# Editing a minibinder against Endonuclease VII

The target is Endonuclease VII from Caudoviricetes.

Target sequence: MATATVRTCQQCSAKFSRTSRSQSLQLCQDCDGVYARCIRCGEFKSTDLFNAHKSRRNGIDNKCRECDADRKLRERYGISLAEYKDLLDEQDGKCAICHTVAKLHVDHCHVTGKKRGLLCSQCNTAIGLLKEDLNLLSRAAEYLELHH

Starting binder: MMHKVEKVRRQLDELEPIVAGQSPEFQDAYYRIRSTYQGVQEELSGIAERRRRGPAAGRSAEDEQADREMEEVAELLLESNIRKAEKLFAIARS

The predicted pose of the binder on its target:
């Protein structure tokens, strides 16, 4: 038989006592179900900031959307979410070449490994097909100018 | 998503009458926010249309995934716009 232990809500600092095993050890009744702790950043956040997860006890993922986005970006492009947001802000949400709003890919120099900026799919593919070669790109532009 | 679309729209509407009286840097920042907002609206409208047409138009799972990914980007851009517009309001009040 568990004794009633006075606990401090980790979100609002209110004192509470656990009266059943289904009750949170970390959150008072007012915060339980409204806030969840992200296992990645450790912060309590509104449950609205978590994706649905049908296999979880509370129906939501144990990582907030921000931490999940950060993980995906690091895995796919090797950059943090903060770095991606900085590039987006610098480019006003637009491809660095054609200036259209689109889903943008992280571009990087194959020689140095440095990230150059964000490109739409079409521009990213185009420079790749021309081997990222400035001389080849210049000759392509000269060809189009001469034969327009 | 729709709440952020509406918030940016309101911010731009509230800023518009004061833009001409502000510095060139303020005006440039305003029109950059507006241009990005217009691009986001165009992308969201395209997504909505593709979803309405659905399987009859040959829509694949990959197409739906690409649209979900674009919606995630759109949300980030709207959040950025909200912050940038708030900075412009702060400048106008000073």
């Amino acid at each position: 038989m568990a004794t009633a232990t006075v606990r401090t809500c980790q979100q609002c600092s209110a004192k509470f006592s656990r009266t059943s095993r289904s009750q949170s050890l970390q959150l008072c009744q007012d915060c339980d179900g409204v806030y969840a702790r992200c296992i990645r950043c450790g912060e309590f956040k509104s449950t609205d900031l978590f994706n649905a997860h049908k296999s979880r006890r509370n129906g939501i993922d144990n990582k907030c959307r921000e931490c999940d986005a950060d993980r995906k970006l690091r895995e796919r492009y090797g950059i943090s979410l903060a770095e991606y947001k900085d590039l987006l802000d610098e480019q006003d949400g637009k491809c660095a070449i054609c200036h259209t709003v689109a889903k943008l890919h992280v571009d990087h120099c194959h020689v140095t490994g440095k990230k150059r900026g964000l490109l739409c799919s079409q521009c990213n593919t185009a420079i790749g097909l021309l081997k990222e070669d400035l001389n080849l790109l210049s000759r392509a532009a000269e060809y189009l100018e001469l034969h327009h | 998503m729709m709440h952020k679309v509406e918030k940016v729209r309101r911010q731009l509407d509230e800023l518009e009458p004061i833009v001409a009286g502000q510095s060139p840097e303020f005006q440039d920042a305003y029109y950059r926010i507006r241009s990005t907002y217009q691009g986001v609206q165009e992308e969201l409208s395209g997504i909505a249309e593709r979803r309405r047409r659905g399987p009859a138009a040959g829509r694949s799972a990959e197409d739906e995934q690409a649209d979900r990914e674009m919606e995630e980007v759109a949300e980030l851009l709207l959040e950025s716009n909200i912050r940038k517009a708030e900075k412009l309001f702060a400048i106008a009040r000073s």

All structures here are computed, and every verdict on binding is a prediction drawn from the modelled interface, with nothing measured.

## Trial 1: V73A

V73A is expected to enhance affinity greatly. In the binder's third helix, alanine rests against target K103 just as valine did, while binder E69 loses its packing and salt bridge with that lysine. The contacts don't explain the gain, though a smaller side chain may let the helix settle more comfortably. This becomes the working design.

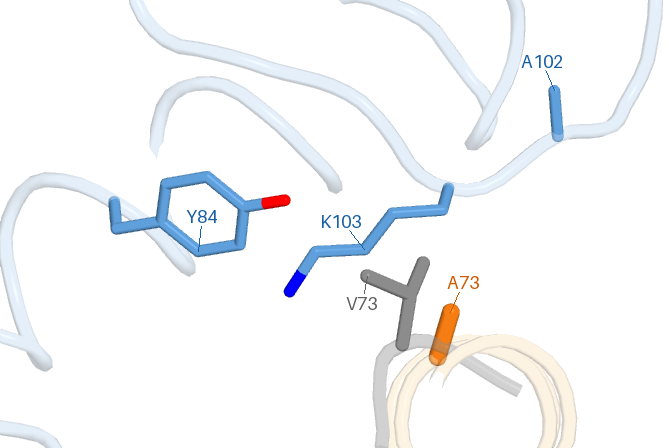
V73A beside target Y84, A102 and K103, with the old side chain in gray, the new one in orange and target residues in blue. Only one of the repeated predictions is pictured each time, with dashes for its possible hydrogen bonds; the text follows the consensus of the predictions, so the two can differ.

## Trial 2: T36A

With T36A, the modelled interaction gets much weaker. This second-helix threonine hydrogen-bonds to the backbone of target D92, whereas alanine has no hydroxyl and only grazes D92, K94 and V101. Binder E69 regains its contacts with target K103, but that apparently cannot make up for the missing bond. T36 stays.

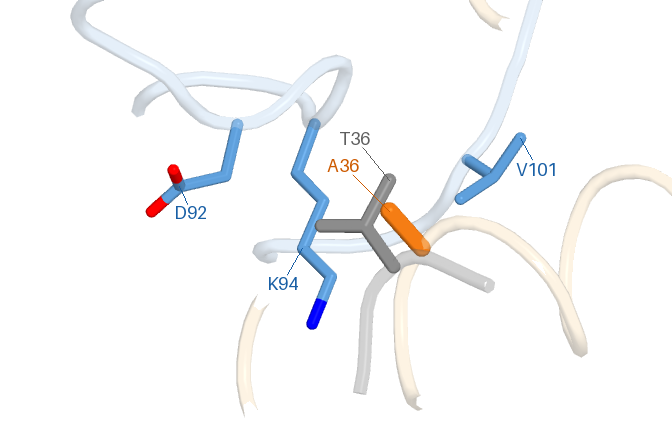
T36A with target D92, K94 and V101.

## Trial 3: V19A, E43Q and L77I

Together, V19A, E43Q and L77I are predicted to improve binding. In the second helix, E43 hardly reaches target V101, but Q43 packs against it and hydrogen-bonds to its backbone. An amide can donate such a bond, which a carboxylate cannot.

In the third helix, I77 covers target L88 and G93 as leucine did, and binder E69 again leans on target K103. Position 19, in the first helix, makes no lasting target contact either way. This trial cannot divide the credit, and all three edits enter the working design.

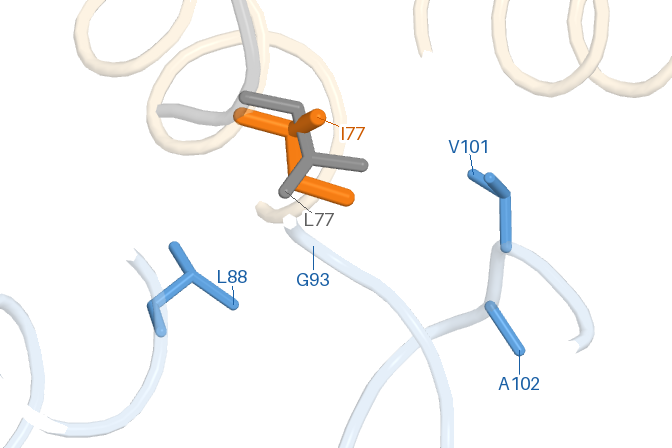
L77I with target L88, G93, V101 and A102.

## Trial 4: E69S, I77T and R83K

The variant with E69S, I77T and R83K is expected to be a much weaker binder. It has no reliable docked arrangement, so its contacts are unknown. The edits alter three third-helix contacts: E69 on target K103, I77 on L88 and G93, and R83's salt bridge to D89. A small, polar threonine may suit the nonpolar patch poorly, but any of the edits could be responsible. None is kept.

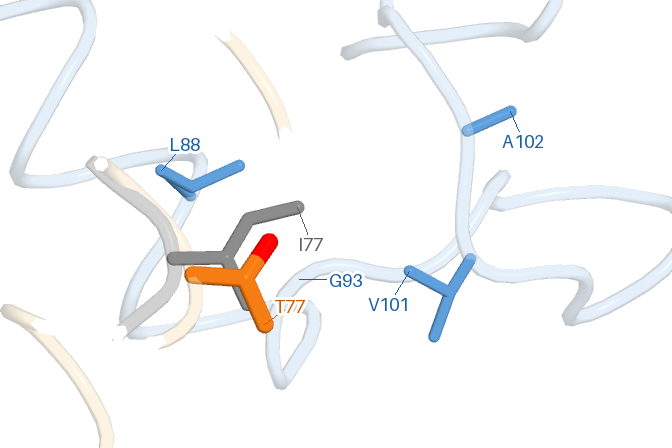
I77T laid onto the earlier design's pose, with target L88, G93, V101 and A102.

## Trial 5: T36N, V40I and E69Y

Combining T36N, V40I and E69Y is predicted to diminish binding sharply, and the complex becomes too uncertain to interpret. Asparagine may not reproduce threonine's bond to the target D92 backbone. The other edits add bulk where V40 skims target V101 and E69 meets K103. The working design is unchanged.

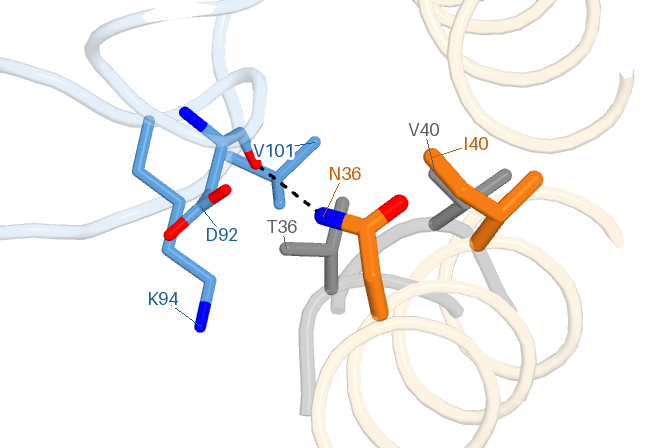
T36N and V40I near target D92, K94 and V101.

## Trial 6: R32Q, T36S and E79L

R32Q, T36S and E79L are expected to reduce affinity severely, leaving no dependable binding mode. Glutamine removes the second-helix charge that pairs with target D92. Serine keeps T36's hydroxyl but lacks the methyl that may help orient it, and leucine replaces a third-helix acid at the fringe of target K85. Their effects cannot be separated, and the set is dropped.

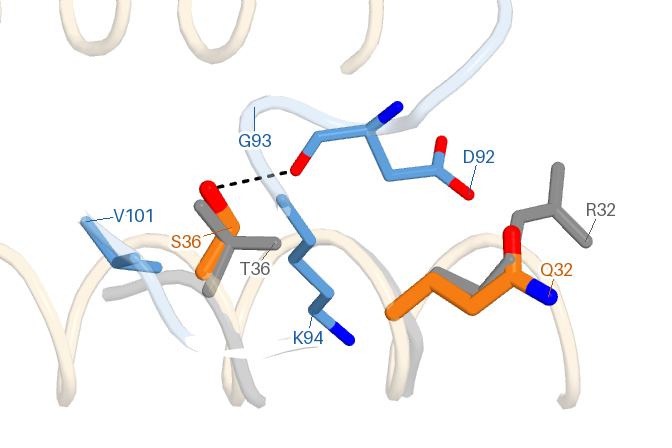
T36S and R32Q near target D92, G93, K94 and V101.

## Trial 7: R32K, M70L and K84A

The modelled interaction gets far weaker with R32K, M70L and K84A, and the binder docks differently. Position 32 now forms its salt bridge with target D89 instead of D92. In the third helix, M70 packed against target A102 and K103, while L70 lies on target Y77 and Y84.

Binder K84 had a salt bridge to target D92, plus packing and a backbone hydrogen bond at D89. Alanine holds none of these. Changing both ends of the interface may have unsettled the original arrangement, and the edits are discarded.

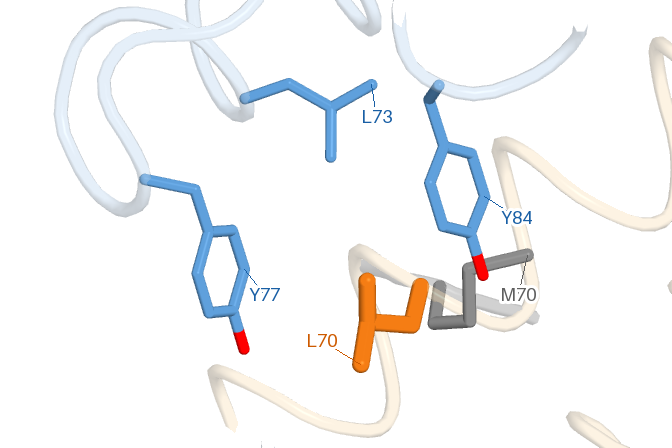
M70L with target L73, Y77 and Y84, the old binder laid onto the new pose.

## Trial 8: R32K

On its own, R32K leaves predicted binding about the same. Lysine still packs against target D92 without arginine's salt bridge, and a new bridge appears between binder E79 and target K85. The D92 bridge therefore looks dispensable here, and R32K alone does not account for trial 7. The working design retains R32.

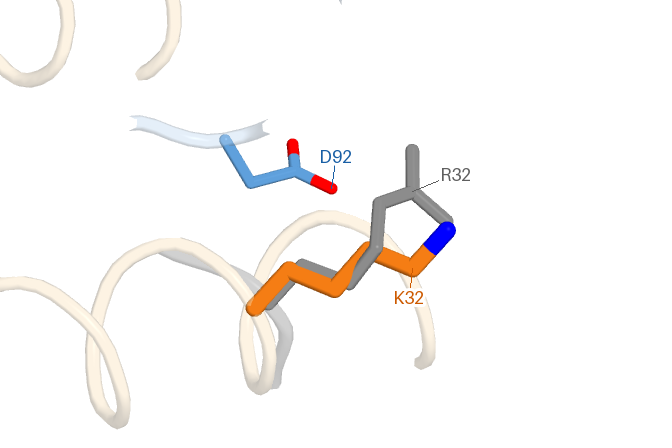
R32K beside target D92.

## Trial 9: I77W

I77W is predicted to impair binding heavily. Tryptophan leaves target L88 and G93 to pack on D92 and V101, hydrogen-bonding to both the side chain and backbone of D92. Binder V40 gains packing on V101, but R32 loses its packing on D92, and S35 and T36 lose their hydrogen bonds to K94 and D92.

The ring seems too large for isoleucine's place, and its new contacts appear to come at the second helix's expense. I77 stays.

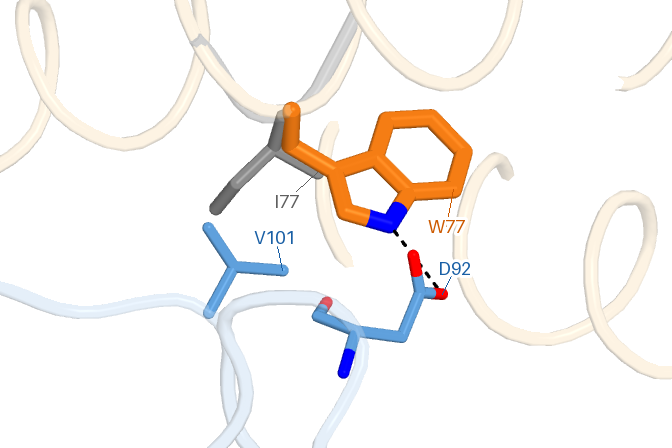
I77W with target D92 and V101, the old binder laid onto the new pose.

## Trial 10: S35R, Q43A and E79Q

S35R, Q43A and E79Q are expected to give a far weaker binder, for which no trustworthy pose emerges. Arginine puts a long, positive side chain where serine bonded to target K94, itself positive. Alanine cannot supply Q43's bond to the V101 backbone, and E79Q removes a negative charge near target K85. Each could contribute, and none carries forward.

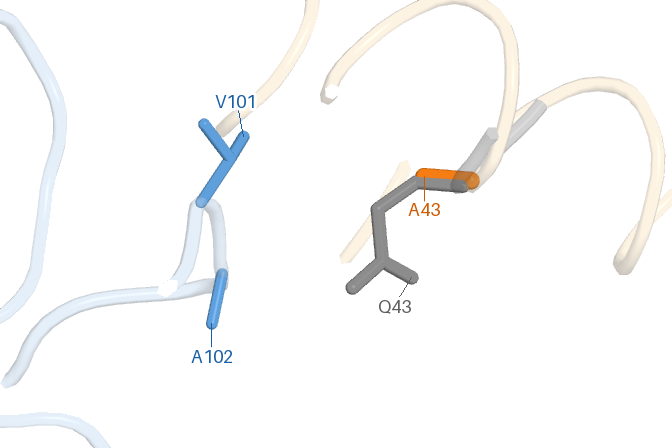
Q43A laid onto the earlier design's pose, with target V101 and A102.

## Trial 11: L76H

L76H is expected to reduce affinity substantially. In the working design, this third-helix leucine only brushes target Y84, K85 and L88. Histidine brushes the same residues plus L81, so the contacts say little about the drop. A polar ring may be a poor match for this largely nonpolar face of a target helix. Leucine is retained.

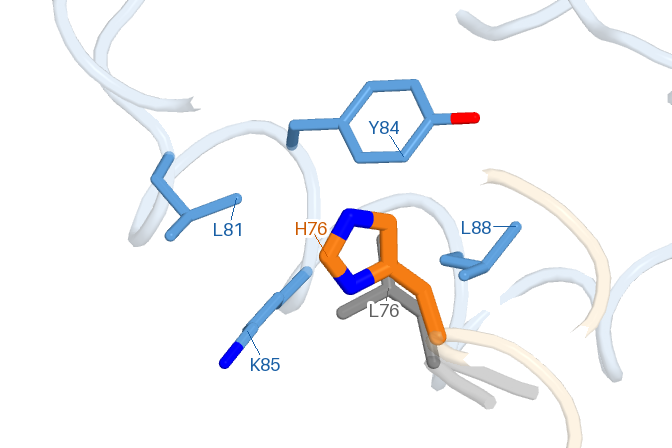
L76H facing target L81, Y84, K85 and L88.

## Trial 12: R32E, Q43M and L76E

With R32E, Q43M and L76E, the modelled interaction gets much weaker and its geometry is unresolved. E32 would bring a negative charge toward target D92, M43 lacks the amide that bonded to V101, and E76 would put a charge near L88. These are plausible costs, though none is isolated. The working design stands.

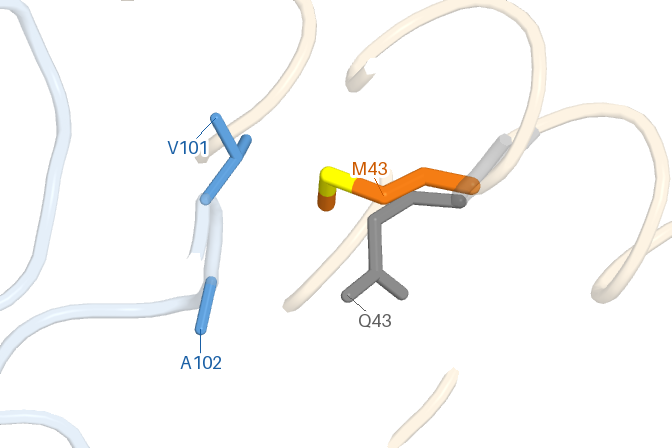
Q43M laid onto the earlier design's pose, with target V101 and A102.

## Trial 13: S35N

S35N makes no appreciable difference to predicted affinity. Asparagine hydrogen-bonds to target K94 as serine does, suggesting that either small, neutral, polar side chain can do the job. S35 remains in place.

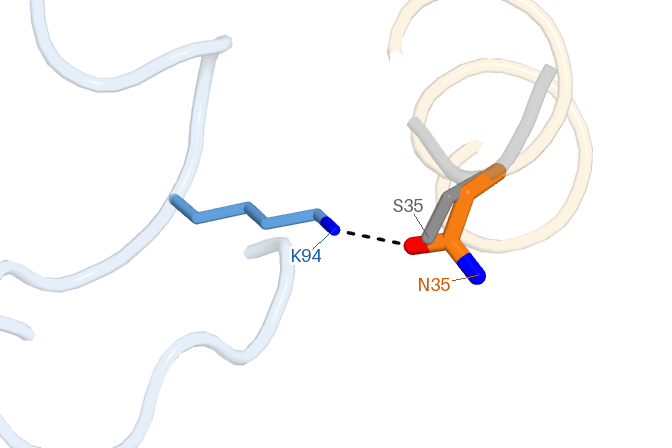
S35N beside target K94.

## Trial 14: R32Q, G39T and L76F

The combination of R32Q, G39T and L76F is predicted to diminish binding greatly. Q32 still packs on target D92 but loses the salt bridge, and it hydrogen-bonds to K94 while binder S35 stops doing so. In the second helix, T39 packs against V101, which glycine scarcely touched.

F76 settles on target L81 and Y84, and binder R83 ends up near the like-charged target K85. The extra bulk may shift the helices unfavorably despite adding packing. All three edits are left behind.

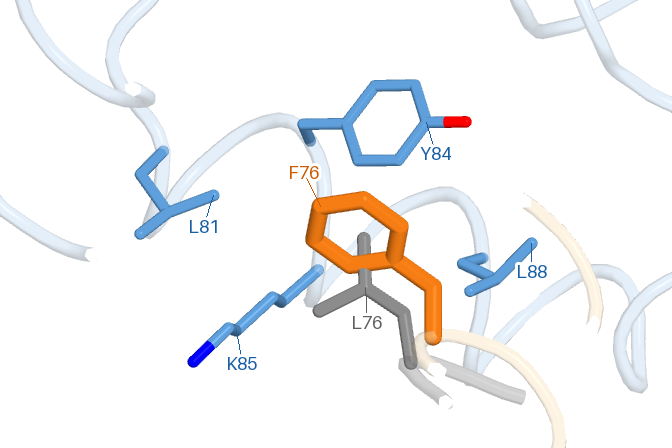
L76F with target L81, Y84, K85 and L88.

## Trial 15: R32Y, V40I and R83F

R32Y, V40I and R83F are predicted to impair binding severely, and the binder cannot be placed with confidence. Aromatic rings replace the arginines paired with target D92 and D89, while I40 adds bulk near V101. Losing both positive charges beside this acidic pair is a possible cause. The set is not adopted.

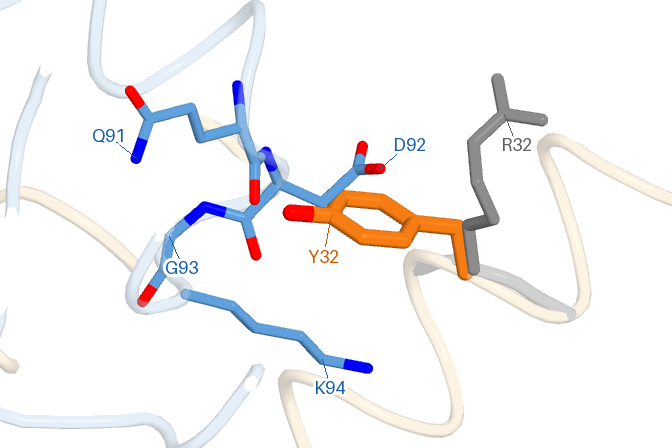
R32Y laid onto the earlier design's pose, with target Q91, D92, G93 and K94.

## Trial 16: I77L

Going back to leucine with I77L is expected to reduce affinity. Both isomers pack against target L88 and G93, so the difference probably lies in shape, with isoleucine branching closer to the backbone. This reversal suggests that L77I supplied at least part of the gain in trial 3. I77 is kept.

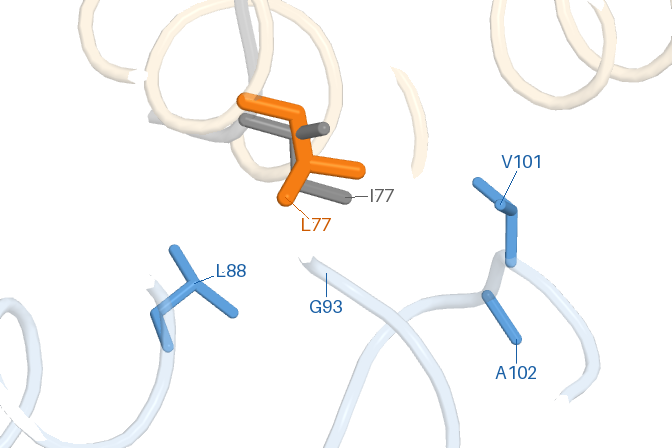
I77L with target L88, G93, V101 and A102.

## Trial 17: K84M

The modelled interaction holds roughly steady with K84M. Methionine preserves the packing on target D89 but gives up the backbone hydrogen bond there and the salt bridge to D92. Elsewhere, binder E69 and E79 form bridges to target K103 and K85, and binder S80 packs on L88, which may compensate. The working design keeps K84.

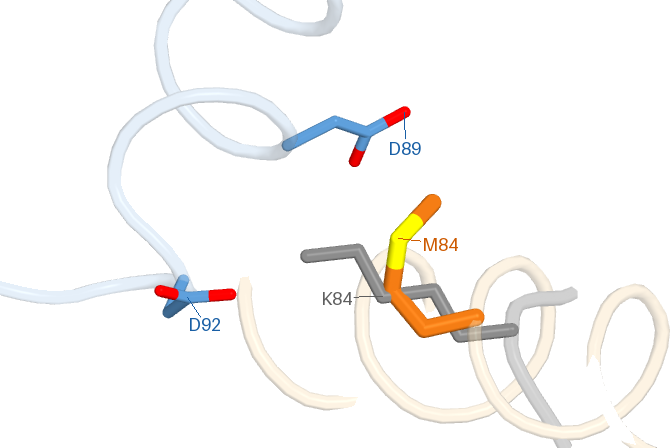
K84M beside target D89 and D92.

## Trial 18: M70F, E79D and K84F

The variant carrying M70F, E79D and K84F is expected to be a weaker binder. Position 70 shifts from target A102 and K103 to V101 and A102, and the shorter D79 loses its slight contact with target K85. F84 packs on D89 without lysine's polar bonds, while binder E69 gains a bridge to K103.

Since K84M tolerated the loss of those bonds, the rigid rings or the shorter acid seem likelier causes. These edits are not kept.

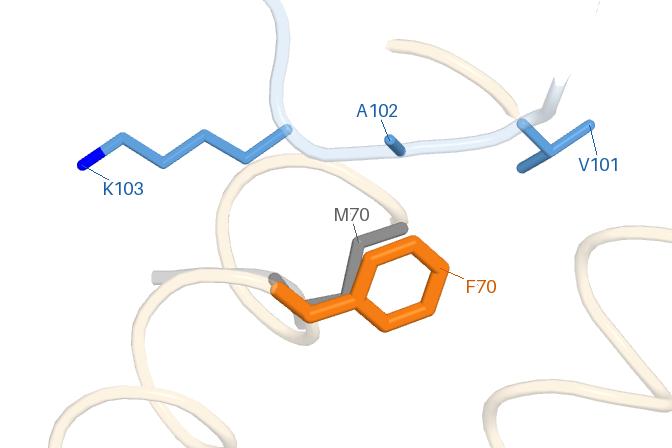
M70F with target V101, A102 and K103.

## The final design

The best design comes from trial 3 and carries V19A, E43Q, V73A and L77I. It is expected to be a much stronger binder than the starting design, and its interface is modelled with confidence.

Final binder: MMHKVEKVRRQLDELEPIAAGQSPEFQDAYYRIRSTYQGVQEQLSGIAERRRRGPAAGRSAEDEQADREMEEAAELILESNIRKAEKLFAIARS

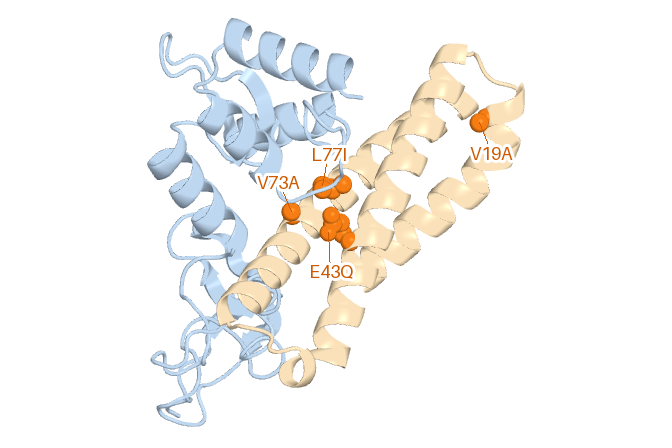
The final complex, with the target in pale blue, the binder in pale orange and the side chains that differ from the start as orange spheres.

## What this target wants from a binder

The predictions favor two binder helices fitted against the target's Y84–D89 helical face and its loop residues D92–K94 and V101–K103.

On the third helix, they favor compact nonpolar side chains. Alanine beats valine at 73, against target K103. At 77, over target L88 and G93, isoleucine beats leucine and tryptophan fares far worse. Leucine is preferred to histidine at 76 despite its light contact. M70 and E69 complete the packing around target A102 and K103, though neither was edited alone.

On the second helix, they favor neutral hydrogen-bonding groups: threonine at 36 for the target D92 backbone, and serine or asparagine at 35 for K94. Glutamine at 43 bonds to the V101 backbone, although its own contribution was never isolated.

Around target D89 and D92, the favored design offers R32, S80, R83 and K84. R32K and K84M are each tolerated, so not every salt bridge is essential, but every variant that changed several of these residues fared far worse.

The predictions argue against removing T36's hydroxyl, placing a large ring at 77 or altering several established contacts at once. Extra contacts alone are a poor guide, since some variants gain them and still lose predicted affinity.